Engineer: The target is a bacterial HigB family toxin from a type II toxin-antitoxin system: MHIISYKKIQEFCKKHAGASHSLQHWYRIVKHESFTTFADVKHLFPSADQVGNFVVFNIGGNKYRLIAFIRYPLKRLFIRHILTHDEYNREKWKEDLWFRSSNN

The starting binder is a nanobody: QVQLQESGGGLVQAGGSLRLSCAASGSIISNYEMGWYRQAPGKQRELVAVIDGDDIKYADSVKGRFTISRDNAKNTVYLQMDSLRPEDTAVYYCNAFDYEVPPHDYWGQGTQVTVSS

Predicted structure:
């Protein structure tokens, strides 16, 4: 997948040094994968969920959540949010316009 | 915003060729990921080809037989379909995908392609 962008991982790891290994591991796996559907994502990451327009990954067990928008045709993955477990449960990330976008 | 109108479908014999056109209005196609999808009866809609800037991808089933292209001056996307097979029989849909607004798909009404053996 083309991951957009690694900078969000770097910025999160500055605030949460304990996330670095798990996020680097996720990045290396996903960078070398070619997901065509959510079923391919779920096969490799069984704990991943589709939540509206977003795919939610568990990072470092249950410590962190990576929230992505995946555009499958051109193999593009957009990192929208990287959150702690508590931040994820507050659901402020649902205010992201990319979550609320309507289907035609 | 963008409206899409497909044309160029029809009945063709196996081994024949068709060219589909997708005329866009209301916005310019260079702002979108443009694509062709198809749906056969009782099947899910599937990707055929996609273009965004210099990035092009094809489904494995059509690679080497189909060519996606665009003409920005005519605001039109094309699908050249060569060496057609009965398995290519479907309704073909044009799609425009917008990354720069909340992500949206825009769809055409579709054009029927029927390949007889």
């Amino acid at each position: 997948m083309h991951i957009i962008s690694y900078k969000k991982i770097q910025e999160f790891c500055k605030k949460h040094a304990g996330a670095s290994h798990s996020l680097q591991h996720w990045y290396r796996i996903v960078k070398h994968e070619s997901f065509t559907t959510f079923a391919d994502v779920k096969h490799l990451f069984p704990s991943a969920d589709q939540v509206g327009n977003f795919v939610v990954f568990n990072i470092g067990g249950n410590k962190y959540r990576l929230i992505a928008f995946i555009r499958y045709p051109l193999k593009r993955l957009f990192i929208r949010h990287i959150l702690t477990h508590d931040e994820y449960n507050r659901e402020k990330w649902k205010e992201d316009l990319w979550f609320r976008s309507s289907n035609n | 915003q963008v409206q899409l109108q497909e044309s160029g479908g029809g009945l063709v014999q196996a081994g024949g060729s068709l060219r589909l056109s997708c005329a866009a209005s209301g916005s310019i196609i260079s702002n979108y990921e443009m694509g062709w999808y198809r749906q056969a009866p009782g099947k899910q809609r599937e990707l055929v080809a996609v273009i965004d800037g210099d990035d092009i991808k094809y489904a494995d089933s059509v690679k080497g037989r189909f060519t996606i292209s665009r003409d920005n001056a005519k605001n039109t996307v094309y699908l050249q379909m060569d060496s057609l097979r009965p398995e290519d029989t479907a309704v073909y849909y044009c799609n425009a995908f917008d990354y720069e607004v909340p992500p949206h798909d825009y769809w055409g009404q579709g054009t029927q392609v029927t390949v007889s053996s």

Where do they meet, numbering each chain sequentially rather than by an antibody scheme?

Analyst: The site centres on two target strands and their connecting loop, from Phe69 to Phe78, with a helix carrying Leu97 and Trp98 alongside. It mixes positive charges with hydrophobic side chains. All structures and binding changes here are computed predictions, not laboratory measurements.

Engineer: Each step builds on the best design so far, the parent sequence. Binder Lys57, in CDR2, lies against target Leu74 and Lys75. Is the Lys57→Ile variant worse at binding?

Analyst: Yes, it is predicted to be worse, and it has no reliable placement on the target. The position may prefer a long, polar side chain to a branched hydrophobic one.

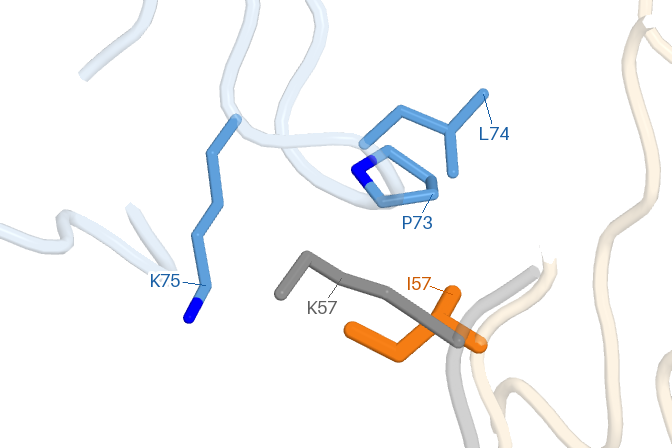
Lys57→Ile near target Pro73, Leu74 and Lys75, with the old side chain gray, the new one orange and target residues blue. Each close-up shows one of several predicted models, with close polar atoms joined by dashes; some don't hold up in repeat predictions, and the text doesn't count them.

Engineer: Binder Tyr99, in CDR3, touches target Arg71 and Phe78 and hydrogen-bonds to Arg76. Suppose Tyr99→Gly were present. Would this be a poorer binder?

Analyst: Yes, a poorer one in the prediction, with no dependable binding geometry. Glycine probably leaves too little to cover this patch.

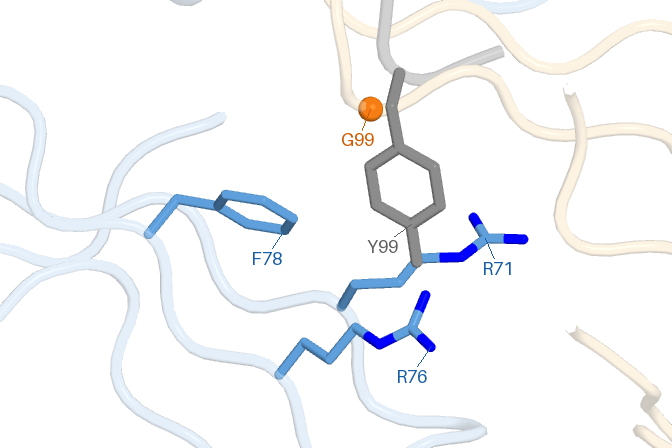
Tyr99→Gly beside target Arg71, Arg76 and Phe78.

Engineer: Binder Glu33, in CDR1, forms a salt bridge with target Arg71 and touches Leu74. Does Glu33→Phe bind more tightly than the parent sequence?

Analyst: No; predicted binding is far weaker, and the complex becomes uncertain. A bulky neutral ring cannot pair with arginine as a carboxylate does, which likely matters.

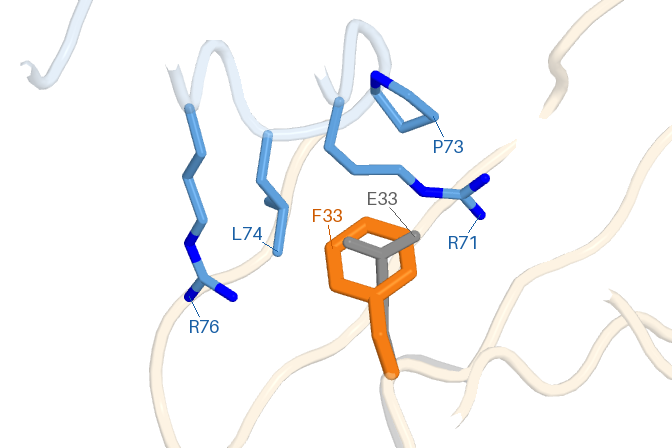
Glu33→Phe overlaid on the parent pose, near target Arg71, Leu74 and Arg76.

Engineer: Binder Glu100, in CDR3, makes no lasting target contact. Is the Glu100→Arg variant worse?

Analyst: No, it is predicted to be better, and it becomes the parent sequence. The arginine makes no lasting contact either. Binder Tyr99 gains packing against target Arg76, but the contacts do not clearly explain the improvement.

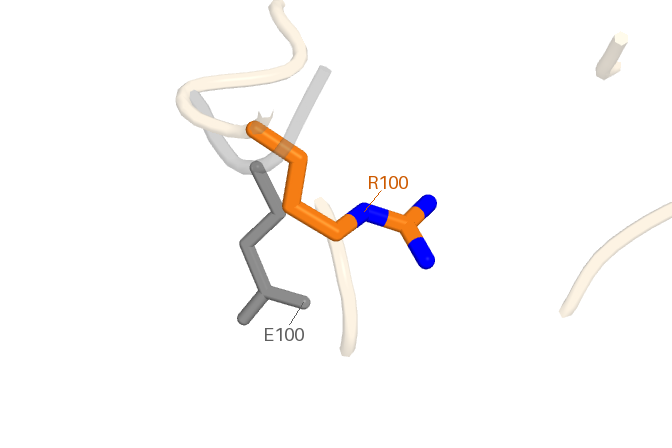
Glu100→Arg, with no target residue close enough to draw.

Engineer: Binder Val50, in CDR2, rests on target Pro73 and Leu74. Would Val50→Gly make a poorer binder?

Analyst: Yes, a poorer one is expected. Glycine only grazes Leu74, while binder Asp55 and Tyr99 lose their packing with target Leu74 and Arg76, respectively. Valine seems to supply a snug hydrophobic seat for the loop.

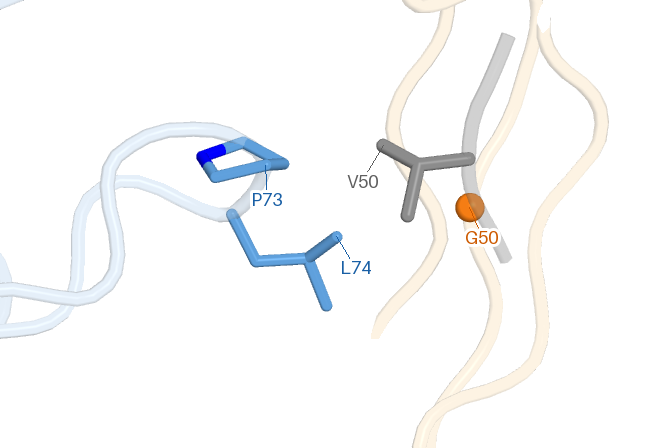
Val50→Gly opposite target Pro73 and Leu74.

Engineer: Binder Pro102, in CDR3, meets Leu97 and Ser101 of the target helix. Does Pro102→Ala bind more tightly?

Analyst: Yes, it is modelled as tighter, and joins Glu100→Arg in the parent sequence. Alanine keeps only the Leu97 contact. Binder Tyr99 shifts its packing from target Arg71 and Arg76 to Trp98, and binder Val101 trades contact with target Leu97 for a backbone hydrogen bond to Trp98. Removing proline's constraint may let CDR3 settle against that tryptophan.

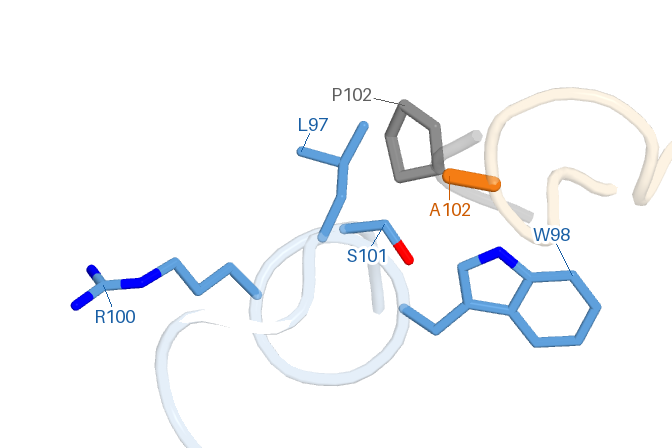
Pro102→Ala beside target Leu97, Trp98 and Ser101.

Engineer: Binder Asp54, in CDR2, has no consistent partner on the target. Is the Asp54→Gly variant worse?

Analyst: No, it is predicted to be equivalent, so the parent sequence stays. Glycine also finds no partner, suggesting that this side chain contributes little.

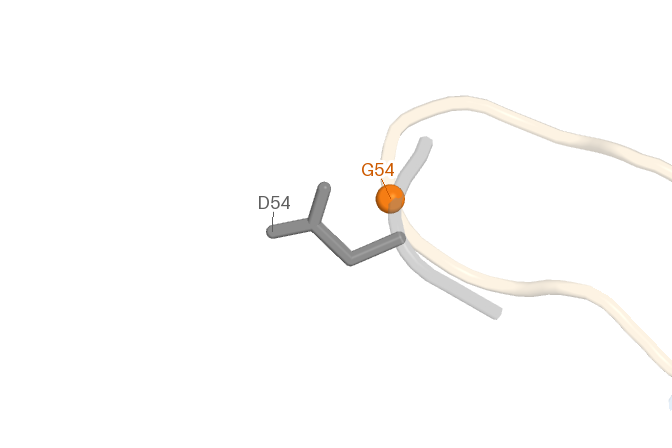
Asp54→Gly, with no target residue within drawing range.

Engineer: Suppose Val50→Asn replaced the binder valine that sits on target Pro73 and Leu74. Would binding suffer?

Analyst: Yes, greatly, according to the prediction. Asparagine keeps Leu74 but loses Pro73. Among other shifts, binder Glu33 loses packing with target Arg71 and gains a salt bridge to Arg76. Like glycine, a polar amide probably cannot provide valine's hydrophobic fit.

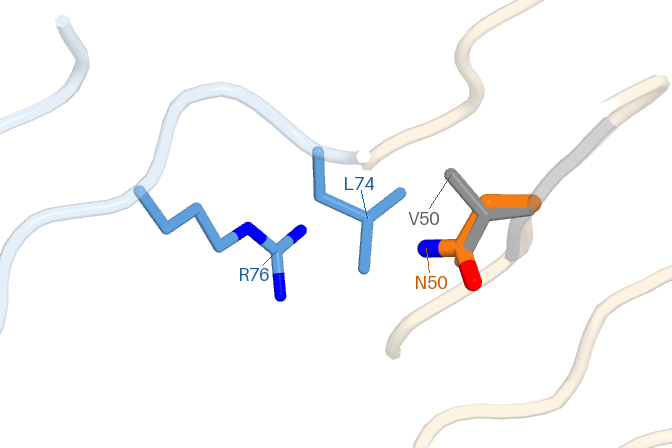
Val50→Asn near target Leu74 and Arg76, with the old binder overlaid on the new pose.

Engineer: Binder Asn95, in CDR3, just brushes target Arg71. Does Asn95→Lys bind more tightly?

Analyst: No; computed binding is much weaker. Lysine puts a positive charge near Arg71, and binder Asp105 loses its salt bridge to that arginine. Repulsion is a likely cause.

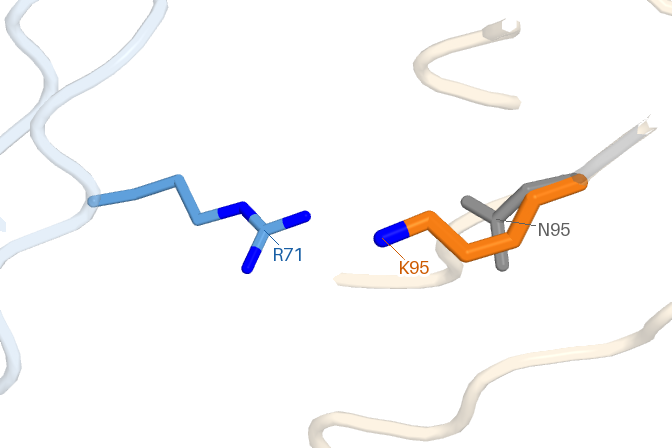
Asn95→Lys near target Arg71, with the old binder overlaid on the new pose.

Engineer: Binder Tyr99 now lies against target Phe78 and Trp98. Is the Tyr99→Arg variant worse?

Analyst: No, it is modelled as equivalent and is not kept. Arginine retains both contacts but approaches the like-charged target Arg76, while binder His104 and Asp105 pick up target Asn103. Given the glycine result, size may matter more here than aromaticity.

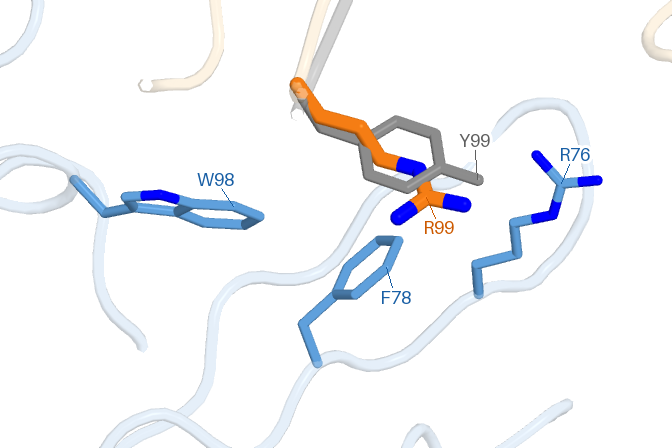
Tyr99→Arg among target Arg76, Phe78 and Trp98.

Engineer: Binder Phe97, in CDR3, covers target Phe69 and Arg71. With Phe97→Arg, would this be a poorer binder?

Analyst: Yes, a poorer one is predicted. Arginine loses Phe69 and rests against Arg71, charge beside like charge. Other contacts rearrange, with binder Val50 leaving target Pro73. Lost aromatic packing and repulsion could both contribute.

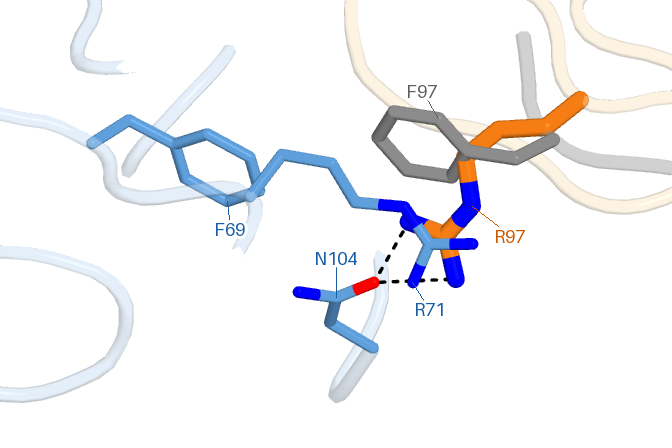
Phe97→Arg beside target Phe69 and Arg71.

Engineer: Binder Pro103, in CDR3, nestles against target Phe69 and Trp98. Does Pro103→Gly bind more tightly?

Analyst: No; binding is expected to weaken. Glycine hardly reaches either ring, and binder Tyr99 also loses target Trp98. Proline probably provides both a packing surface and useful stiffness.

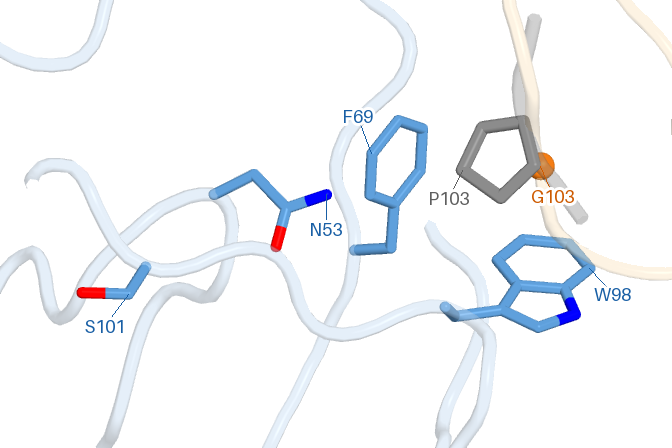
Pro103→Gly near target Phe69, Trp98 and Ser101.

Engineer: Binder Glu33 still pairs with target Arg71 and touches Leu74. Is the Glu33→Leu variant worse?

Analyst: Yes, far worse in the prediction, with no trustworthy pose. Leucine is closer to glutamate in size than phenylalanine is, so the two results point to the missing negative charge.

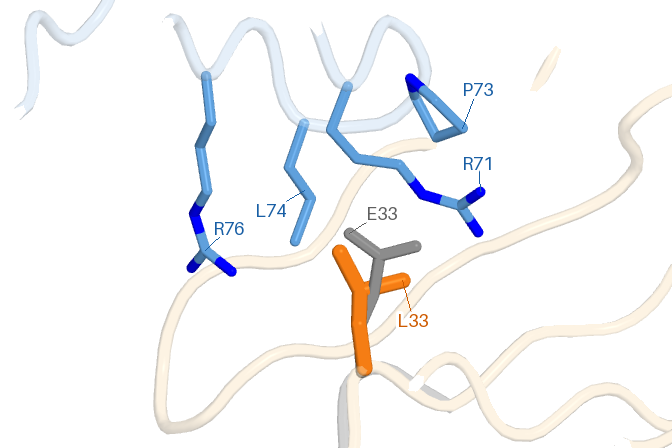
Glu33→Leu overlaid on the parent pose, near target Arg71, Leu74 and Arg76.

Engineer: Binder Asp55, in CDR2, touches target Leu74 and forms a salt bridge with Arg76. Would Asp55→Glu make a poorer binder?

Analyst: No, it is predicted to be about as good as before, and the parent sequence stays. Glutamate preserves both interactions, and binder Glu33 adds a salt bridge to target Arg76. Either acid appears to serve.

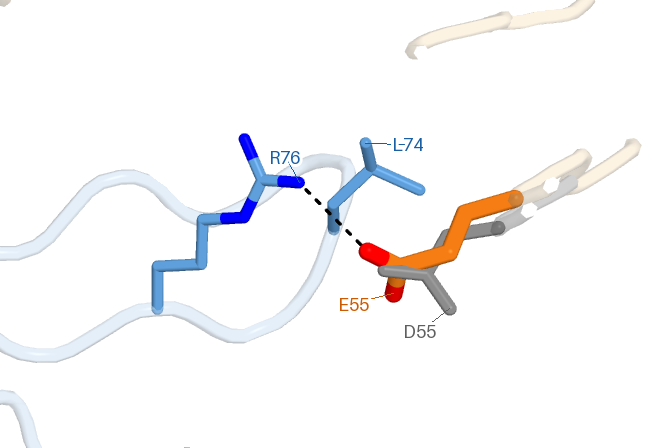
Asp55→Glu beside target Leu74 and Arg76.

Engineer: Binder Val50 contacts target Pro73 and Leu74, and binder Pro103 contacts target Phe69 and Trp98. Does Val50→Leu/Pro103→Tyr bind more tightly?

Analyst: No; modelled binding is far weaker, and no convincing arrangement emerges. Larger side chains may crowd the interface, but neither replacement can be blamed individually.

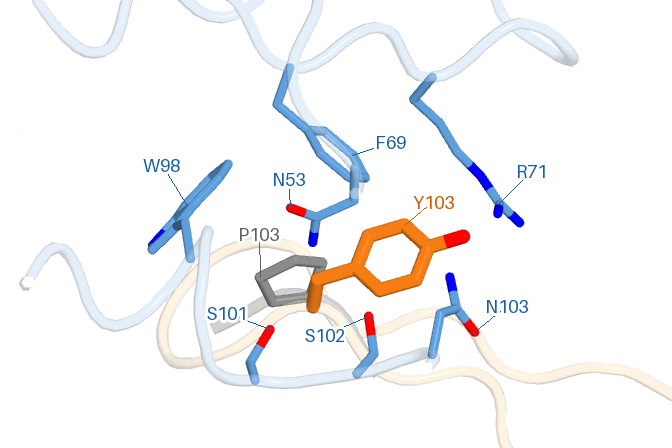
Pro103→Tyr from the double variant, overlaid on the parent pose near target Phe69, Arg71 and Trp98.

Engineer: Binder Lys57 now sits near the like-charged target Lys75, and binder Val101 makes a backbone hydrogen bond to target Trp98. Is Lys57→Arg/Val101→Pro worse?

Analyst: No, it is predicted to be better, and both replacements are kept. Arginine remains near the charge of target Lys75, but contacts that residue and Pro73, and hydrogen-bonds to the Pro73 backbone. Proline preserves the bond to target Trp98 and adds contact with Leu97, while binder Ala102 also reaches that tryptophan. Either replacement, or both, could account for the gain.

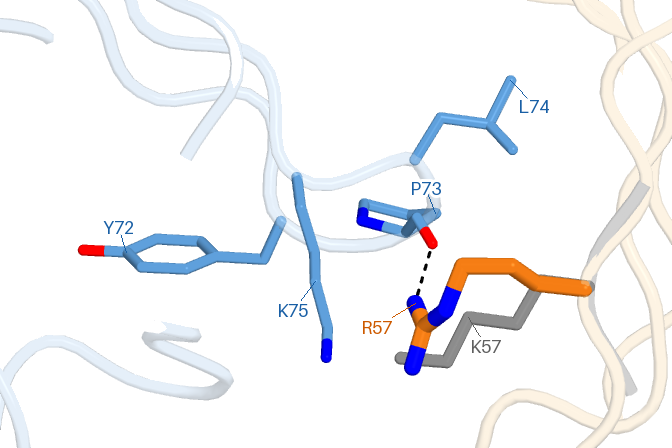
Lys57→Arg from the double variant, beside target Tyr72, Pro73, Leu74 and Lys75.

Engineer: Which design is best overall?

Analyst: Lys57→Arg/Glu100→Arg/Val101→Pro/Pro102→Ala, which has a confidently modelled interface and is predicted to bind far better than the start: QVQLQESGGGLVQAGGSLRLSCAASGSIISNYEMGWYRQAPGKQRELVAVIDGDDIRYADSVKGRFTISRDNAKNTVYLQMDSLRPEDTAVYYCNAFDYRPAPHDYWGQGTQVTVSS

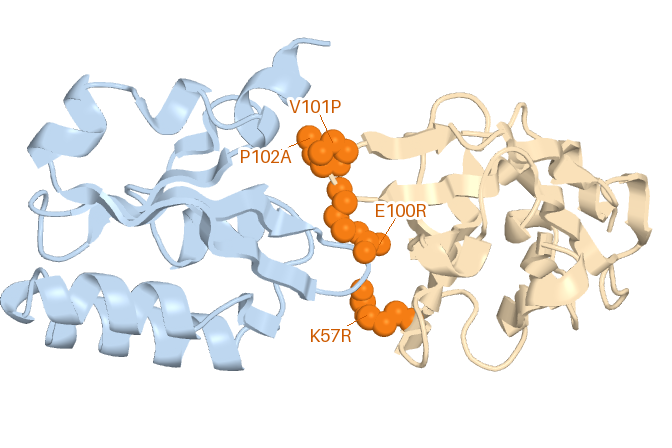
The final complex, with the target pale blue, the binder pale orange and side chains that differ from the start as orange spheres.

Engineer: What does this target want from a binder?

Analyst: The predictions favor acids facing its arginines: binder Glu33 and Asp105 at target Arg71, and binder Asp52 and either acid at 55 at target Arg76. Of these, Glu33 has the clearest support, while Asp52 and Asp105 are judged from their contacts.

They also favor closely fitted hydrophobic packing, with binder Val50 on the target's Pro73 and Leu74, binder Phe97 and Pro103 on its Phe69, and a large side chain at binder 99 across its Phe78 and Trp98. In the binder, alanine is preferred to proline at 102, Arg57 and Pro101 help as a pair, and Arg100 helps for unclear reasons.

They argue against hydrophobic replacements at binder 33, isoleucine at 57, asparagine at 50, glycine at 50, 99 or 103, and enlarging 50 and 103 together. Positive charge at binder 95 or 97, next to target Arg71, is also disfavored.